# An antibody Fv against the ribonuclease P protein component of Geobacteraceae

The starting design was an antibody Fv that sat against its target, the ribonuclease P protein component from Geobacteraceae, mainly through CDR-H1 and CDR-H2. All structures and binding effects described here were computed, and none was measured.

Target sequence: MTSSNFPKAERLLRRPEFLQFNEGASKLHTQYFLVLLKPNEGTGTRVGFTVSKKVGNAVVRNSIKRRLREFYRQNKSLFISADINIVAKKGADVLDFHQISTELAAAFGRLRKKYA

Starting design: VH: EVQLQESGPSLVKPSQTLSLTCSVTGDSVTHQAWSWIRKFPGNKLEYMGYIGFKNVLRYHPSLKSRISITRDTSKNQYYLQLNSVTTEDTATYYCARNTFDYWGQGTSVTVSS VL: DIVLTQSPATLSVTPGDSVSLSCRASQSVNMNFHWYQQKSHESPRLLIKYTNFLISGIPSRFSGSGSGTDFTLSINSVETEDFGMYFCQQHLRGSITFGGGTKLEIK

In silico complex, binder last:
């Protein structure tokens, strides 16, 4: 039923929730990711994942989304209380979970410092 | 582990401003959303408001004209200011992370002449 | 505001009894519904988040159910440590309200 570490309330699921990042989003680029943040209604962190079609077919893109969901489950304390969209860029398909975790953990460290 | 502690006066006169401090350890006052809640005599809880990412503020509509929530990132503290208090503001005041998994111990405030 | 109505106001039970505490919302809050315990002279303790997600460290005799407007906290075989106040809470789109509480007391 519901994942104990990634409930629906912590997810961005609907198209309008992703479209909000087209304007006024705080941004941070890494080699393989773009992290987008917007303030929300105080609901706590909500996270969504966007994987560019340039990254691969549906099977590849879904595999990357599964690894990103696992990164969130293991690293909730790194996240800021906001709506967050993690965008995987061209080349992200070659990364294993450890490589994804290293790059994104560093990214969130930079974000927390930037918005200190 | 996250810890919150309220501090401030226990007695305030009507028409004055109530000012409370929440000291936070184990988490960042800047990167999370932080709230104030009060419990009236008779066990009624009222959410007062929060301060969140990029200083977004949300206040309970009935308090919007009198309430201010601010923070100081260098001290890792956030603050409640409630203007023009009356005896109806007598309550136990709690600070909490806005996910409500961590609360302070609460501080009792009486508004009386 | 979304009004939460808890019932009963007081529930008197003997240790070992199983009980259900009710909370009704004035409009749908989907699954954005939470339960807290507050014992005398303590701050509220989160028991259940998002209707039925039991918080780590809370005994398995606690469970939550419901959807939309009707929500229930169940305690299977009440223990002496369970007596105290129980509050429901909703958090829909920045609106946060609490119920009036149910006092669980020894019979």
């Amino acid at each position: 039923m519901t994942s104990s570490n990634f409930p629906k309330a912590e997810r961005l699921l609907r198209r309008p929730e992703f479209l909000q990042f087209n304007e006024g989003a705080s941004k941070l680029h890494t080699q393989y990711f773009l992290v987008l943040l917007k303030p929300n209604e105080g609901t706590g962190t909500r996270v969504g994942f966007t994987v560019s079609k340039k990254v691969g077919n549906a099977v590849v893109r879904n595999s990357i989304k599964r690894r990103l969901r696992e990164f969130y489950r293991q690293n909730k304390s790194l996240f800021i209380s906001a709506d967050i969209n993690i965008v995987a860029k061209k080349g992200a398909d070659v990364l294993d979970f450890h490589q994804i975790s290293t790059e994104l953990a560093a990214a969130f460290g930079r974000l927390r410092k930037k918005y200190a | 582990e996250v810890q919150l502690q309220e501090s401030g006066p226990s007695l305030v006169k009507p028409s004055q401003t109530l000012s409370l401090t929440c000291s936070v350890t184990g988490d960042s006052v800047t990167h999370q959303a932080w709230s104030w809640i009060r419990k009236f005599p008779g066990n009624k809880l009222e959410y007062m408001g929060y301060i969140g990412f990029k200083n977004v503020l949300r206040y309970h509509p009935s308090l919007k004209s009198r309430i201010s929530i601010t923070r100081d990132t260098s001290k890792n503290q956030y603050y409640l200011q409630l203007n023009s208090v009356t005896t109806e503001d007598t309550a136990t005041y709690y600070c909490a992370r806005n996910t409500f998994d961590y609360w302070g111990q609460g501080t009792s405030v009486t508004v009386s002449s | 505001d979304i009004v939460l109505t808890q019932s009963p106001a007081t529930l008197s039970v003997t240790p070992g009894d199983s009980v259900s505490l009710s909370c009704r919302a004035s409009q749908s809050v989907n699954m954005n519904f939470h339960w807290y315990q507050q014992k005398s002279h303590e701050s509220p303790r989160l028991l259940i988040k998002y209707t039925n997600f039991l918080i780590s460290g809370i005994p398995s005799r606690f469970s939550g159910s419901g959807s939309g407007t009707d929500f229930t906290l169940s305690i299977n075989s009440v223990e002496t440590e369970d007596f105290g106040m129980y509050f429901c809470q909703q958090h829909l789109r920045g609106s946060i309200t609490f119920g009036g509480g149910t006092k669980l007391e020894i019979k």

Residues are numbered sequentially along each chain, and binder residues carry a VH or VL label. VH Phe53 lay against target Leu37, Lys38, Pro39, Ile80, Ala82 and Tyr115, a largely hydrophobic patch. VH His31 met target Ile80 and the C-terminal helix, while VH Tyr50 and Arg58 engaged the target loop from Asn40 to Gly42. VL contributed less, reaching target Ala9 and Thr43.

## CDR-H2 and the target loop around Pro39

With VH K54L/VL H91D, predicted binding was essentially unchanged. VH Leu54 gave up the lysine's hydrogen bond to target Ser26, but stayed against Pro39 and reached Tyr115. In CDR-L3, VL Asp91 lost the histidine's contact with target Thr43. Gains and losses may have cancelled, and the starting design remained the running best.

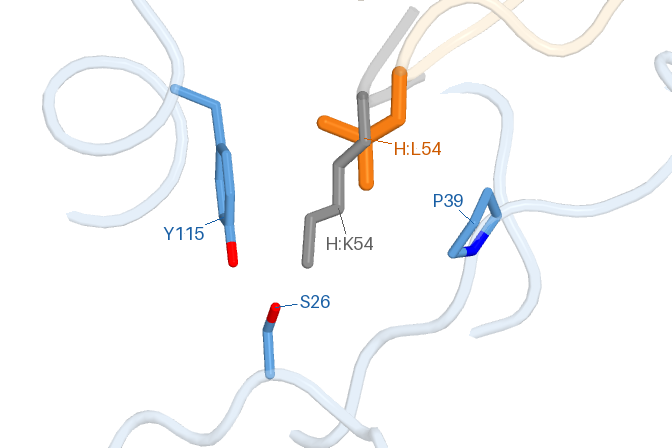
VH K54L beside target Ser26, Pro39 and Tyr115, with the old side chain gray, the new one orange and target residues blue. Dashes in these pictures mark polar contacts in a single prediction; only those that persist from model to model count as bonds in the text.

VH R58K was predicted to be tolerated, without a gain, and was not kept. The arginine had formed a salt bridge with target Glu41, whereas the lysine found no lasting partner, suggesting that the bridge contributed little.

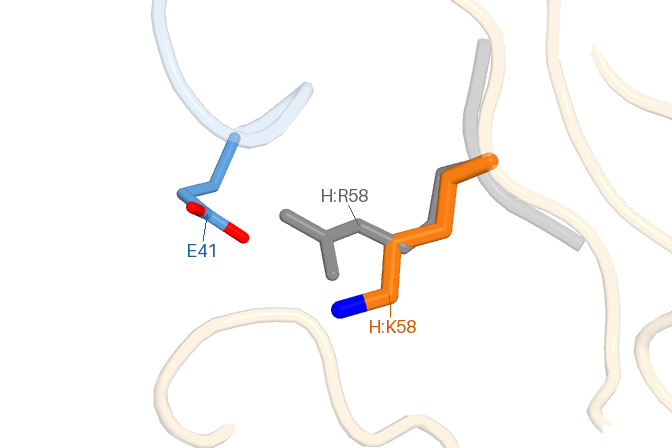
VH R58K beside target Glu41.

The candidate VH Y50H/F53S/VL F53H was predicted to be severely damaging and was discarded. VH Tyr50 had hydrogen-bonded to the backbone of target Asn40, VH Phe53 had covered the hydrophobic patch, and VL Phe53 had only grazed target Ser4. The candidate could not be placed reliably, so its new contacts were unknown. Replacing the central VH Phe53 ring with a small polar group was a plausible cause, although that swap was not isolated.

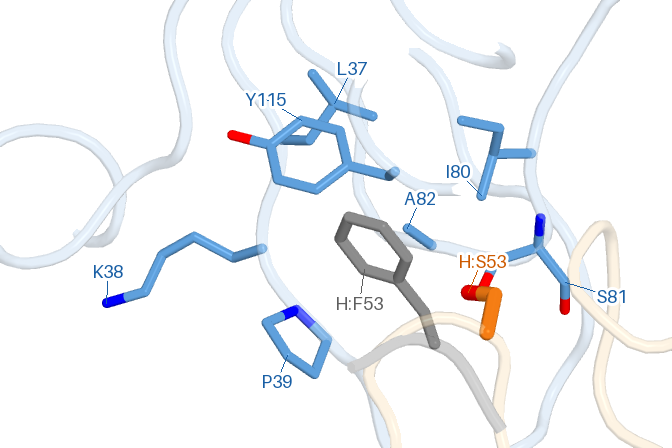
VH F53S, overlaid on the earlier design's pose, among target Leu37, Pro39, Ile80, Ala82 and Tyr115.

VH V56I left computed binding about level and was set aside. Isoleucine rested on target Pro39 just as valine had. VH Lys54 lost its contact with that proline, while VL Phe53 gained one with target Pro7.

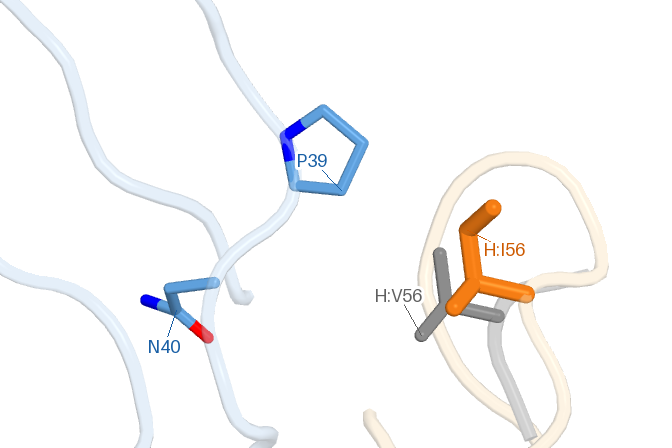
VH V56I beside target Pro39 and Asn40.

## CDR-H1 and CDR-L1

VH Q32R was predicted to be neutral and was not adopted. Arginine preserved the glutamine's hydrogen bond to the backbone of target Phe79 and added one to that of Ser77. It also brought a positive charge close to target Arg112, which may have offset the extra bond.

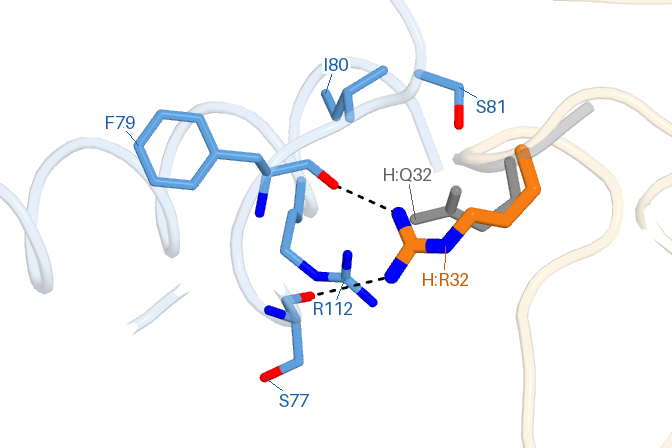
VH Q32R with target Ser77, Phe79 and Arg112.

VL M31E was predicted to improve binding and gave a new running best. The methionine in CDR-L1 had made no persistent contact, but glutamate lay against target Lys8 and hydrogen-bonded to the backbone of Ala9. A carboxylate readily accepts bonds from exposed backbone amides, which probably helped to anchor this N-terminal loop.

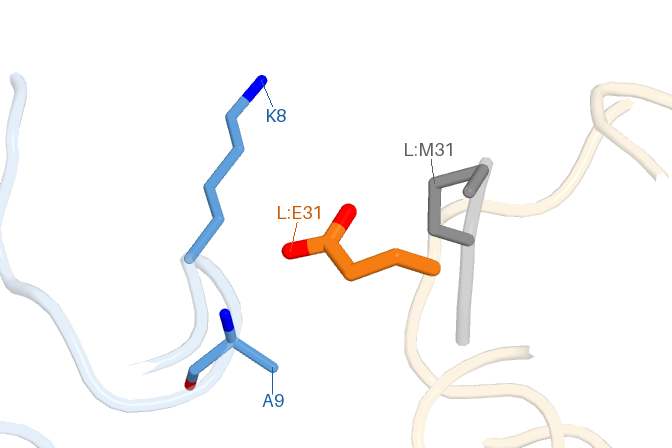
VL M31E beside target Lys8 and Ala9.

Adding VH S28I/H31L made computed binding go up, and both swaps were carried forward. VH Ser28 had only brushed target Arg112, whereas isoleucine settled against Ala116. VH Leu31 lost the histidine's hydrogen bonds to the backbone of target Arg112 and Tyr115, but nestled against both residues and Ile80, and kept the main-chain bond to Ser81. VH Thr30 now bonded to the backbone of target Tyr115, while VH Gln32 released Phe79. Nonpolar side chains appeared to suit this end of the helix, though neither swap could be credited alone.

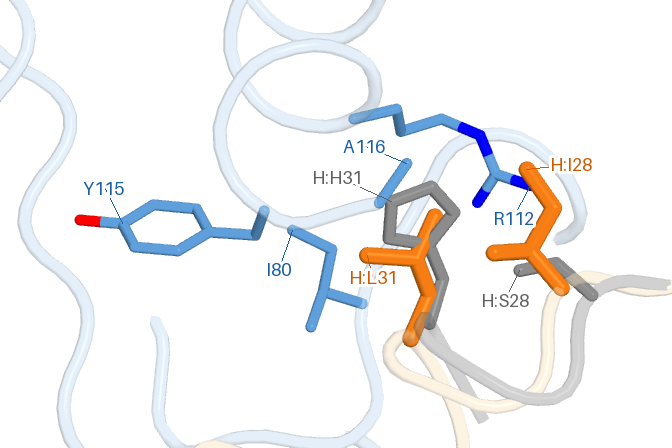
VH S28I/H31L with target Ile80, Arg112, Tyr115 and Ala116.

VH A33T was predicted to be advantageous and joined the running best. Alanine had scarcely reached target Ser81. Threonine, which offers both a hydroxyl and a methyl group, hydrogen-bonded to it and leaned on target Thr43. VH Gln32 regained its bond to target Phe79 and VH Thr99 bonded to the Thr43 backbone, although VH Tyr50 lost a bond to Gly42. The slightly larger side chain seemed to bridge the two target loops.

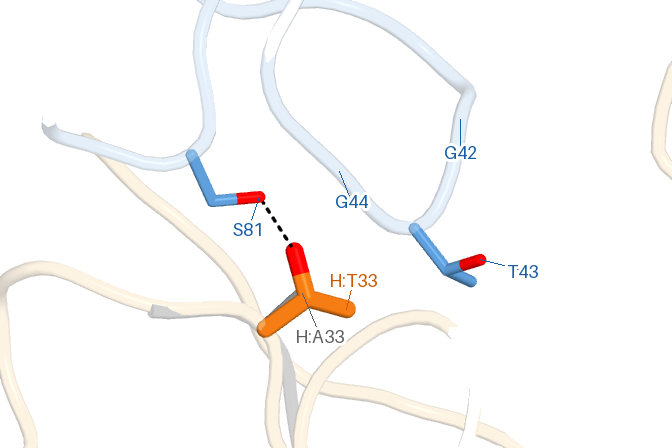
VH A33T with target Gly42, Thr43, Gly44 and Ser81.

## CDR-L2 and the edge of CDR-H2

VL F53Y made no appreciable difference to predicted binding and was not retained. Phenylalanine had touched target Asn5 and Pro7, while tyrosine touched Ser3, Ser4 and Pro7, apparently an even exchange along the N-terminal loop.

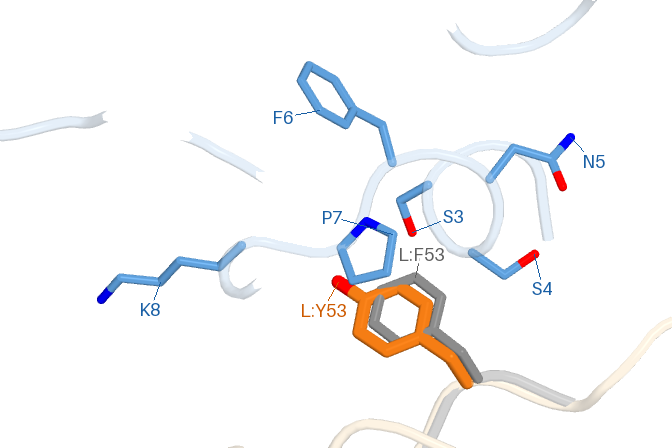
VL F53Y beside target residues Ser3 to Lys8.

VH R58N was predicted to be tolerated but did not displace the running best. The shorter, neutral side chain lost the salt bridge to target Glu41, whose backbone gained a hydrogen bond with VL His91.

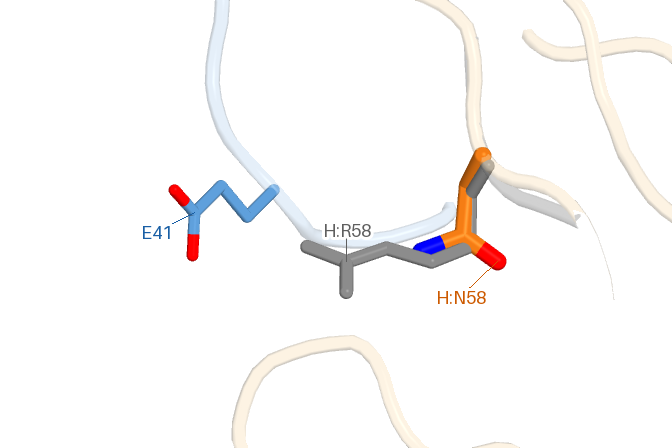
VH R58N beside target Glu41.

VH R58K, tried again on the current running best, left predicted binding unchanged and was dropped. Lysine again failed to hold target Glu41. Together, the swaps at this position indicated that the salt bridge was dispensable.

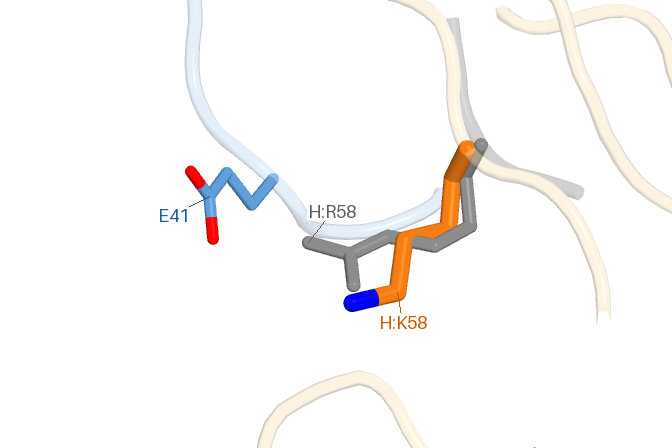
VH R58K with target Glu41.

VL Y50W was predicted to weaken binding and was rejected. Tryptophan covered target Pro7, Ala9 and Glu10 as tyrosine had, but VL Lys49 lost its salt bridge with Glu10 and VL Phe53 lost its contact with Pro7. The larger ring may have crowded its neighbours in CDR-L2.

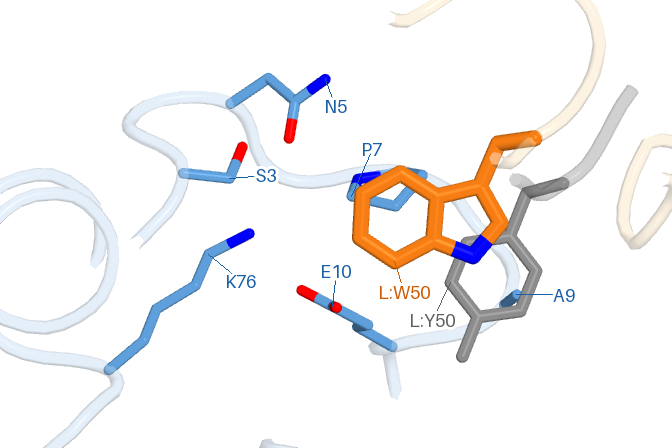
VL Y50W with target Pro7, Ala9 and Glu10.

With VH L57I/VL T51I, computed binding held steady, and neither swap was kept. Neither position had a stable contact with the target before or after. A new hydrogen bond between VL Tyr50 and target Glu10 brought no evident benefit, nor did separating VL Lys49 from the like-charged target Lys76.

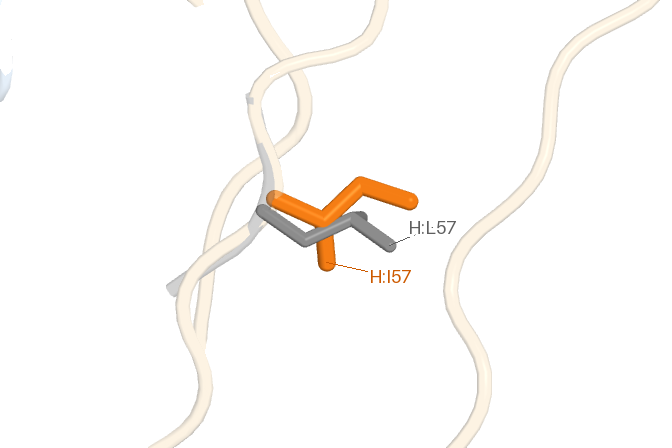
VH L57I, with no target residue near enough to be drawn.

## The surface around target Ile80 and Arg112

The combination VH Q32R/Y50H/VL F53Y was predicted to strengthen binding and became the running best. VH Arg32 again added a bond to the backbone of target Ser77 and kept that to Phe79, despite lying near Arg112. VH Tyr50 had bonded to the backbone of target Glu41 and touched Thr43, whereas histidine bonded to the backbones of Glu41 and Gly42. VL Tyr53 exchanged contact with target Pro7 for Ser4 and hydrogen-bonded to Asn5. Losses included the salt bridge from VH Asp27 to target Arg112 and the bond from VH Thr33 to target Ser81.

VH Q32R and VL F53Y had each been neutral alone, so the gain could have come from VH Y50H or from the swaps acting together. The result also made VH Y50H a less likely cause of the earlier damage alongside VH F53S.

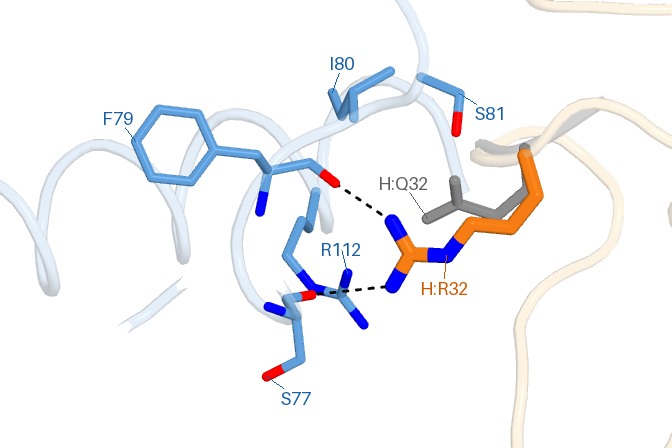
VH Q32R among target Ser77, Phe79, Ile80, Ser81 and Arg112.

VH L31S was predicted to impair binding severely and was discarded. Serine kept the main-chain bond to target Ser81 but lost the leucine's contacts with Ile80, Arg112 and Tyr115. New contacts from VH Asp27 and Ile28 to target Arg112 did not compensate. Because histidine had also occupied this site, the result pointed to a need for bulk, beyond any preference for nonpolar chemistry.

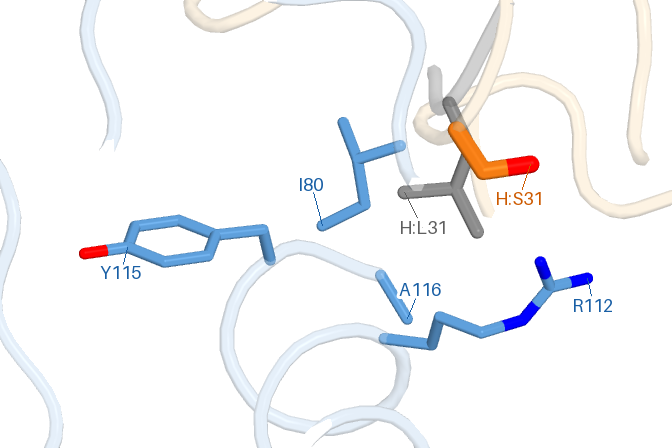
VH L31S with target Ile80, Arg112, Tyr115 and Ala116.

## The whole interface

The best design overall carried VH S28I/H31L/Q32R/A33T/Y50H and VL M31E/F53Y. Its predicted binding was greatly improved over the start, and its interface was modelled with confidence.

Final design: VH: EVQLQESGPSLVKPSQTLSLTCSVTGDIVTLRTWSWIRKFPGNKLEYMGHIGFKNVLRYHPSLKSRISITRDTSKNQYYLQLNSVTTEDTATYYCARNTFDYWGQGTSVTVSS VL: DIVLTQSPATLSVTPGDSVSLSCRASQSVNENFHWYQQKSHESPRLLIKYTNYLISGIPSRFSGSGSGTDFTLSINSVETEDFGMYFCQQHLRGSITFGGGTKLEIK

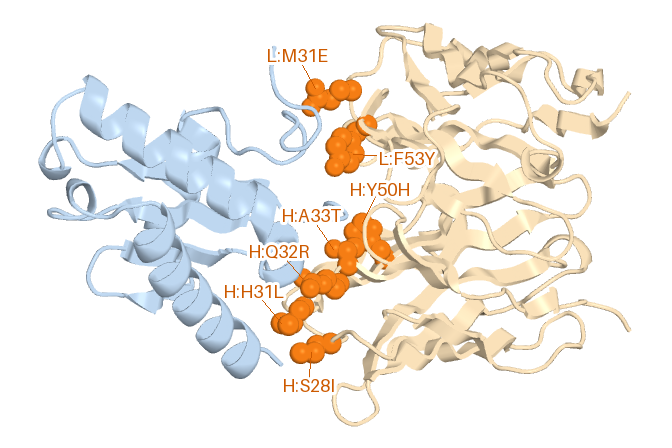
The final complex, with the target pale blue, the binder pale orange and side chains that differ from the start as orange spheres.

The predictions favored a hydrophobic centre, with a bulky residue such as leucine at VH 31 and probably an aromatic ring at VH 53, both covering target Ile80 and Tyr115. Around it they favored side chains able to hydrogen-bond to the target's loops, most clearly threonine at VH 33 and glutamate at VL 31. VH Ile28, VH Arg32, VH His50 and VL Tyr53 were favored only as parts of combinations, while VH 54, 56 and 58 accepted the swaps tried without benefit. The predictions argued against shrinking VH 31, against enlarging VL Tyr50 to tryptophan and, less certainly, against removing the ring at VH 53.